The target was a NADAR family protein from Azospirillum sp. Sh1.

Target sequence: MEPGMVIDTFSGRYRFLSNFAPSPIVAVGIRFPTVEHAFQALKSTSRSDWEKIAMLPTPGLAKRAGRGLALRSNWSEVRVAVMTTLVLLKFCTHVDLQRRLVATAPATLIEGNTWGDRFWGVCGGVGENNLGKILMYARDLAAAGCLPHTAMPQ

Starting nanobody (VHH), numbered sequentially along the chain: QVQLQESGGGLVQAGGSLRLSCAASGSISSGSNAGWYRQAPGKQRELVAAILSNGLTKYANSVKGRFTISRDNAANTVYLQMNSLKPEDTAVYYCNVLDFRSRGSIKFYWGQGTQVTVSS

Computed backbone of the complex, before any changes:
């Protein structure tokens, strides 16, 4: 991958970078089908909410359900840490995905989207790209041999 | 806003030691990860050591047993002790802090780099 290259669409061969891609992970003792399921569930502190969201058949349904949750009182302070933990867990859990992530170096990873998410990604050339930053951080850890489950104690 | 300043680089003979320091100008939250990266001429930047928010340390295979990362939260400083240095360790070393517990977006802080040159 050439320096200065940008991957700004998480589709096709890069779909695995998306939080919507199948990537079962275990968080808080519950198996979630995707990072999106886990992220939406952890907006709540209720195990009942976590279990209900984990059983939803698609990440789109999980995202919709997340809008209706009673949020943790400190959600705005912890949501980036939660997303970081979940993304690291995904690539710890799935060594094949970890290898593919490393192979994207040194490209800049941008979660490009058309639905207006400028916090996690970039829309219309504008956004903070926090998911892309987390993915590139996970990539750096993985490339150094630092990501297996010893990098993320459970 | 946090600014990072590396120090402790320089010229050293192979087998020697250096201690790099990375001082932060502001408070770094307990929810931060810190690390040292290096970039040699013509090479890609690589992570060499990380200390996670929970205190766990991780090292690239090329430096295991020779380098030690540590942090002093009271001093807002991250350290890299480098022992048994080899010519292959010659690079610009960069401190990095990932602060993911702040309000708003994730904060990546980078220092300007300090040169380490290991002569044979």
């Amino acid at each position: 991958m050439e320096p200065g290259m940008v991957i700004d669409t998480f589709s096709g061969r890069y779909r695995f970078l998306s939080n919507f891609a199948p990537s079962p992970i275990v968080a808080v003792g519950i198996r979630f089908p995707t990072v999106e399921h886990a992220f939406q569930a952890l907006k709540s502190t209720s195990r009942s909410d976590w279990e209900k969201i984990a059983m939803l058949p698609t990440p789109g349904l999980a995202k919709r359900a997340g809008r209706g949750l009673a949020l943790r009182s400190n959600w705005s302070e912890v949501r980036v840490a939660v997303m970081t933990t979940l993304v690291l867990l995904k690539f710890c859990t799935h060594v094949d995905l970890q290898r593919r992530l490393v192979a994207t170096a040194p490209a800049t990873l941008i979660e490009g989207n058309t639905w207006g998410d400028r916090f996690w990604g970039v829309c219309g050339g504008v956004g903070e790209n926090n998911l892309g930053k987390i993915l590139m951080y996970a990539r750096d850890l993985a490339a150094a041999g630092c990501l297996p489950h010893t990098a993320m104690p459970q | 806003q946090v600014q990072l300043q590396e120090s402790g680089g320089g010229l050293v003979q192979a087998g020697g030691s250096l201690r790099l320091s990375c001082a932060a100008s502001g408070s770094i939250s307990s929810g931060s990860n810190a690390g040292w990266y290096r970039q040699a001429p013509g090479k890609q930047r690589e992570l060499v050591a990380a200390i996670l928010s929970n205190g766990l340390t991780k090292y690239a295979n090329s430096v295991k047993g020779r380098f030690t990362i540590s942090r002093d939260n009271a001093a807002n400083t991250v350290y890299l002790q480098m022992n048994s240095l080899k010519p292959e360790d010659t690079a610009v070393y960069y401190c990095n802090v990932l602060d993911f517990r702040s309000r708003g977006s994730i904060k990546f802080y980078w220092g300007q780099g300090t040169q380490v040159t290991v002569s044979s």

All structures, and all effects of mutations on binding, were computed rather than measured.

The first step changed the binder's K to N at position 58 in CDR2 and R to S at position 101 in CDR3. K58 had rested against target C146, while R101 had only grazed target E77. The variant ranked lower than the starting sequence and was dropped. It could not be placed reliably on the target, and the effects of the two mutations could not be separated.

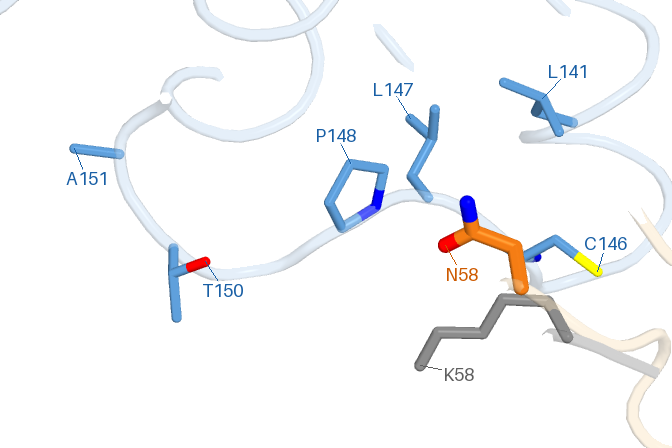
K to N at position 58, with the old side chain in gray, the new one in orange and target residues, including L141, C146 and P148, in blue. Only one of the repeated predictions is pictured each time, with dashes for its possible hydrogen bonds; the discussion ignores those that don't recur across predictions.

The next step changed I to P at position 106 in CDR3. The isoleucine had lain among target V80, N130, K133 and I134, with a backbone hydrogen bond to N130. This mutation was predicted to be harmful and was not kept. No reliable binding mode emerged, possibly because proline, which restricts the backbone and lacks an amide hydrogen, distorted the loop.

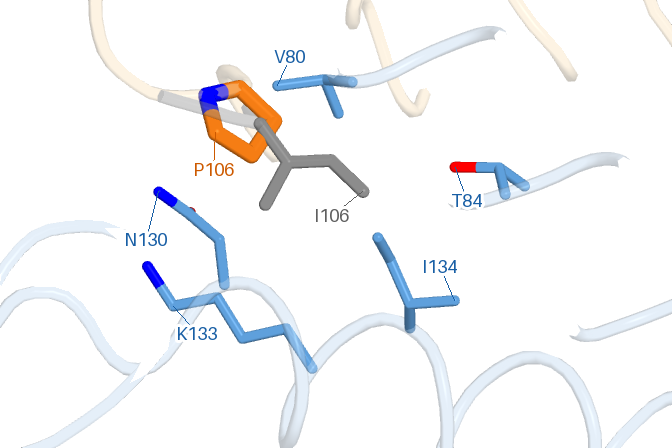
I to P at position 106, with target V80, N130, K133 and I134.

The neighboring residue was then changed, S to G at position 105. The serine had contacted target E128 and formed a hydrogen bond with it. The mutation was expected to enhance affinity greatly, and this variant became the parent sequence. G105 made only glancing contact with target V80, F119, E128 and N130, so the contacts did not explain the gain. Glycine may have allowed a loop conformation that suited serine less well.

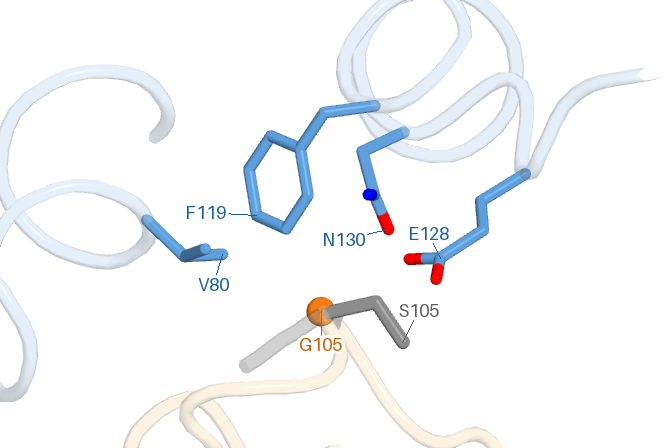
S to G at position 105, with target V80, F119, E128 and N130.

The following step paired N to L at position 33 in CDR1 with S to H at position 102 in CDR3. N33 had formed a hydrogen bond with target Y137, and S102 had brushed target S76 and V80. The pair was predicted to diminish binding sharply, so the parent sequence stayed. No dependable complex was obtained. Leucine's side chain cannot form hydrogen bonds, a plausible cause, although crowding by the larger histidine could also have contributed.

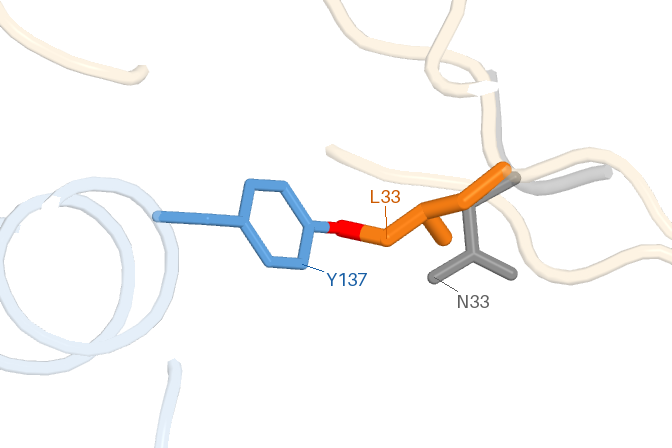
N to L at position 33, with target Y137.

I to P at position 106 was then tried alongside the inherited G105. Here I106 had contacted target V80, N130 and K133, again with the backbone hydrogen bond to N130. The variant ranked far lower and was discarded. As before, its placement was uncertain, suggesting that a flexible neighbor did not offset the constraint imposed by proline.

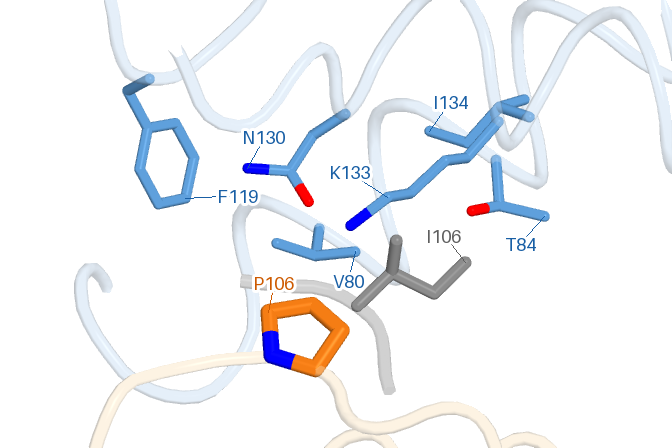
I to P at position 106, with the variant laid onto the earlier design's pose near target V80, N130 and K133.

Next came G to L at position 105, where glycine had lightly touched target V80, F119, E128 and N130. Predicted to be severely damaging, the mutation was not retained. The binder adopted a different pose, in which L105 had no consistent target partner. A branched, nonpolar side chain may have been a poor match for the polar E128 and N130, or for the shape of the loop.

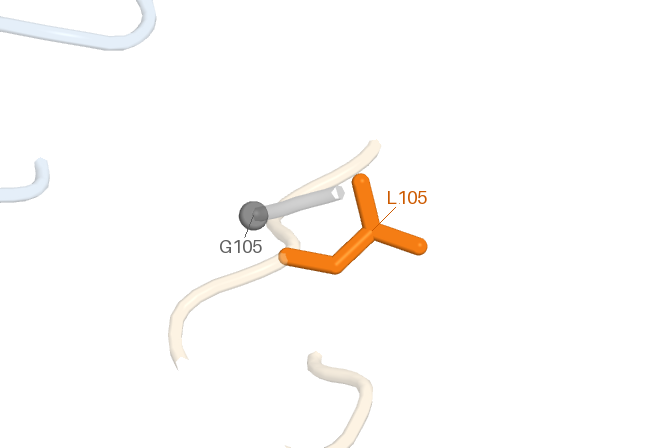
G to L at position 105, with the old binder laid onto the new pose and no target residue near enough to draw.

One step combined Y to S at position 59 in CDR2 with L to E at position 98 and I to L at position 106 in CDR3. Y59 had skimmed target A144 and C146, L98 had leaned on target Y137, and I106 had contacted target V80, N130 and K133. Together the mutations were predicted to boost binding, and all three entered the parent sequence.

S59 grazed C146, E98 still lay against Y137, and L106 kept the K133 contact and the backbone hydrogen bond to N130. Elsewhere, binder L47, L52 and A60 gained contacts with target C146, P148 and A144, respectively, while binder F108 eased away from K133. Closer seating against this largely nonpolar stretch of the target may have supplied the benefit, but no single mutation could be credited.

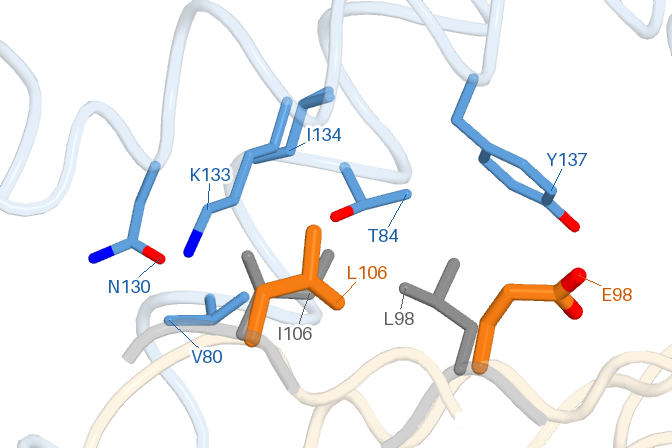
I to L at position 106 and L to E at position 98, with target V80, N130, K133 and Y137.

The next mutations were L to F at position 52 in CDR2 and E to Y at position 98. L52 had rested on target P148, and E98 on target Y137. The variant ranked higher and became the parent sequence. F52 reached target L141 as well as P148, and Y98 stayed against Y137, although binder F100 lost contact with target T84 and Y137. Aromatic rings may have covered these hydrophobic surfaces more fully, though neither mutation was tested alone.

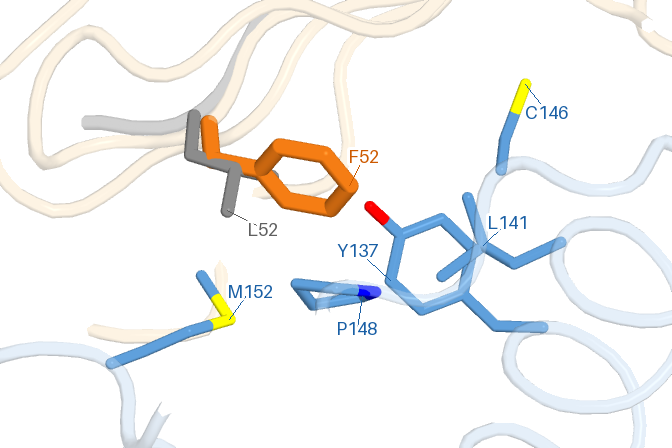
L to F at position 52, with target L141, C146, P148 and M152.

Also in CDR2, L to A at position 56 shortened a side chain that had lain against target P148. The change was predicted to be harmless but offered no advantage, and the parent sequence stood. A56 made no lasting contact, and binder R103 lost its packing against target E77. The leucine contact therefore seemed dispensable, perhaps because binder F52 also covered P148.

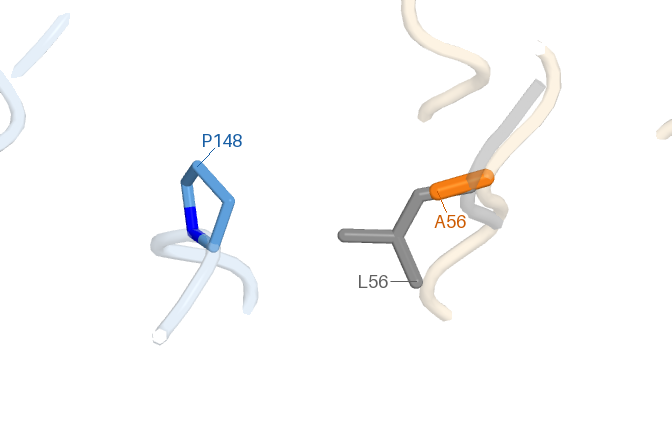
L to A at position 56, with target P148.

F to M at position 52 was then combined with F to Q at position 108 in CDR3. F52 had spanned target L141 and P148, whereas F108 had only just reached target K133. Affinity was expected to remain about the same, and neither mutation was adopted. M52 kept both contacts, Q108 had no regular partner, and the salt bridge between binder R103 and target E77 disappeared. A flexible hydrophobic side chain could apparently stand in for the ring at position 52.

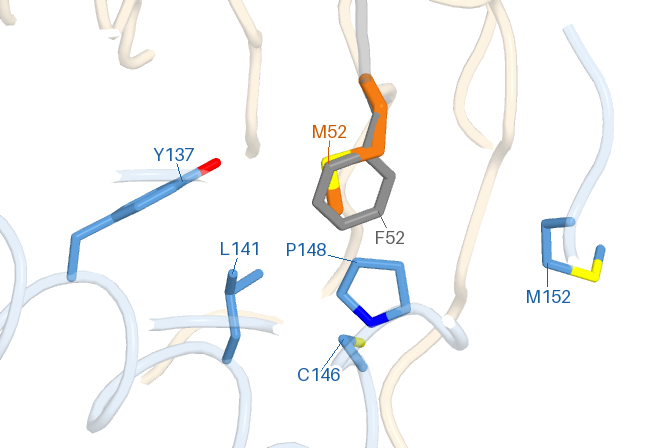
F to M at position 52, with target L141, C146, P148 and M152.

Another step changed G to H at position 105, where glycine still sat loosely beside target V80, F119, E128 and N130. Histidine was predicted to be tolerated, without a gain, so the parent sequence kept glycine. H105 formed a hydrogen bond with E128, while binder R103 no longer packed against target E77. Size alone thus could not explain the leucine result, and polarity may have helped accommodate histidine. Serine had also bonded to E128 yet ranked far below glycine, so the intervening mutations may have mattered too.

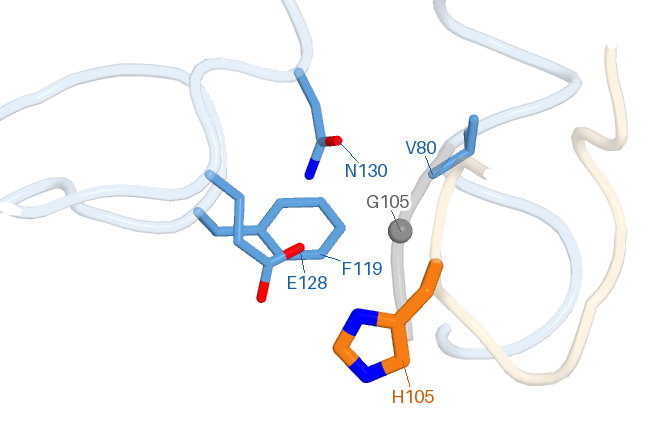
G to H at position 105, with target V80, F119, E128 and N130.

K to N at position 58 was next paired with F to L at position 100 in CDR3. K58 had contacted target C146, and F100 had sat on the helical target residues V80 and A81. The combination was expected to reduce affinity greatly and was set aside. The binder shifted, neither new residue held a stable contact, and binder L47 and F52 parted from target C146 and P148, respectively. The long lysine side chain may have helped seat the binder against that target loop.

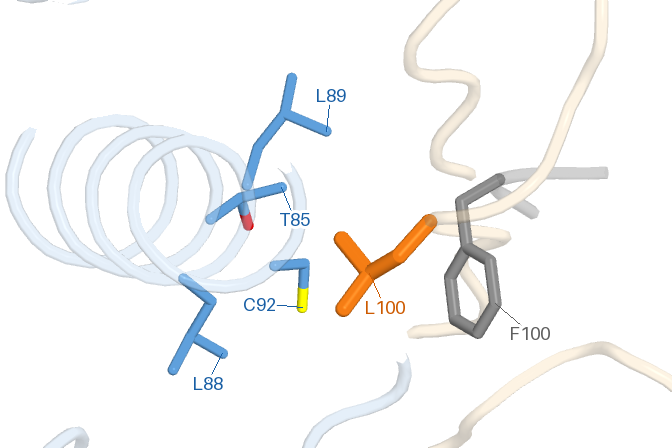
F to L at position 100, with the old binder laid onto the new pose and target T85, L88, L89 and C92 drawn.

F to L at position 100 was then made alone, replacing the ring that had covered target V80 and A81. This variant ranked about level with the parent sequence, which was retained. L100 contacted target A81 and T84, suggesting that a smaller hydrophobe could serve on this helix. By inference, the preceding loss arose from asparagine at position 58, either alone or in combination with L100.

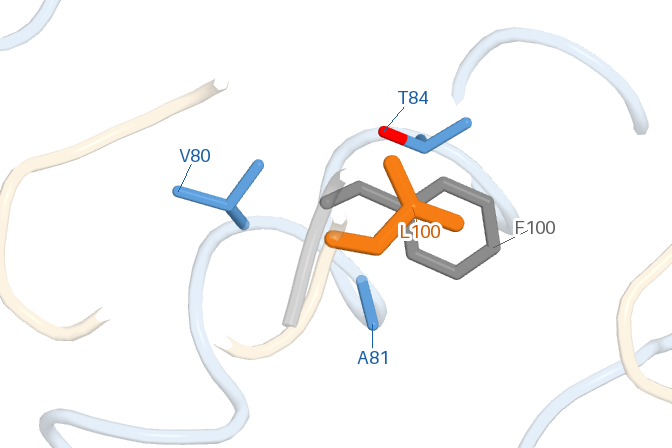
F to L at position 100, with target V80, A81 and T84.

A further CDR3 step changed R to E at position 103, L to I at position 106 and F to L at position 108. R103 had formed a salt bridge with target E77. L106 had contacted target V80 and K133, with a backbone hydrogen bond to target N130, and F108 had grazed K133. The set was predicted to be neutral and was not carried forward. E103 formed a hydrogen bond with target S76, I106 kept the leucine's interactions and added packing against target N130 and I134, and L108 had no persistent contact. Either the salt bridge contributed little or the new contacts made up for it.

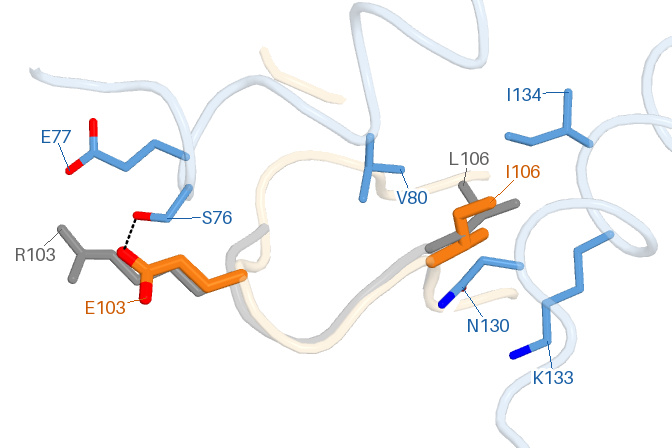
L to I at position 106 and R to E at position 103, with target S76, E77, V80, N130 and I134.

Y to F at position 98 was then tried with L to K at position 106 and F to M at position 108. Y98 had rested on target Y137, L106 had engaged target V80, N130 and K133, and F108 had brushed K133. Predicted binding was essentially unchanged, and the parent sequence stayed. F98 contacted target V80, I134 and Y137, M108 reached Y137, and binder F100 gained target T84, while K106 held no steady contact. The added nonpolar packing may have compensated at position 106. This also suggested that proline's effect there had involved more than a lost hydrogen bond.

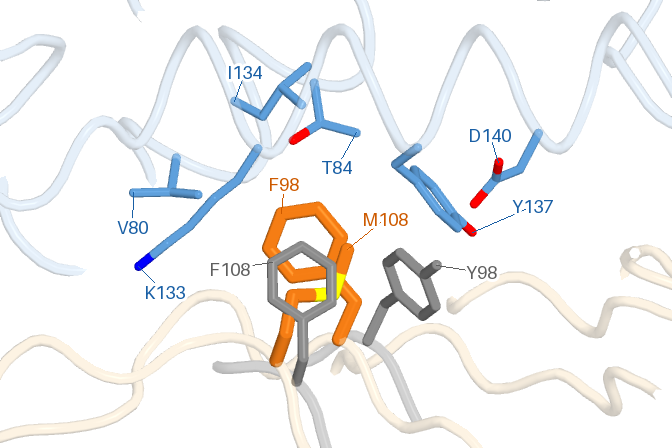
Y to F at position 98 and F to M at position 108, with target V80, K133, I134 and Y137.

The best design overall carried L to F at position 52, Y to S at position 59, L to Y at position 98 (by way of E), S to G at position 105 and I to L at position 106. It ranked far higher than the starting nanobody, and its interface was predicted with confidence.

Final sequence: QVQLQESGGGLVQAGGSLRLSCAASGSISSGSNAGWYRQAPGKQRELVAAIFSNGLTKSANSVKGRFTISRDNAANTVYLQMNSLKPEDTAVYYCNVYDFRSRGGLKFYWGQGTQVTVSS

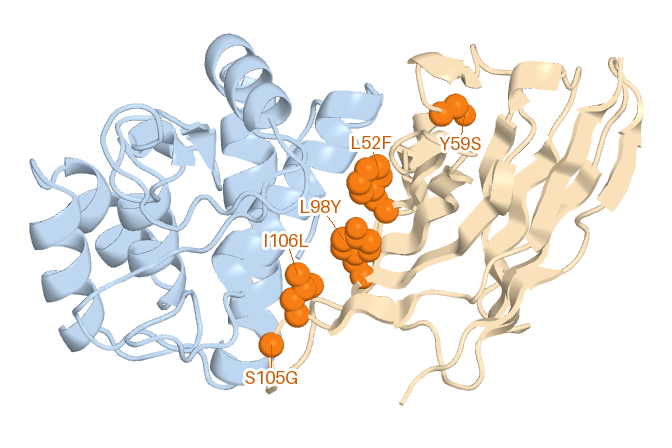
The final complex, with the target in pale blue, the binder in pale orange and side chains that differed from the start as orange spheres.

Overall, the predictions favored a binder that laid nonpolar side chains across the target's helices and the loop around C146 and P148. These were F or M at position 52 against target L141 and P148, L47 against target L141, A144 and C146, Y or F at position 98 against target Y137, F or L at position 100 near target A81, and L or I at position 106 beside target V80 and K133. Hydrogen bonds joined binder N33 and Y37 to target Y137 and D140, and backbone hydrogen bonds joined binder N61 and L106 to target A144 and N130. Glycine at position 105 gave the only gain traced to a single mutation, although histidine later matched it, while positions 56, 103 and 108 accepted substitutions. The predictions argued against proline at position 106 and leucine at position 105 and, on the less direct evidence of paired mutations, favored keeping N33 and K58.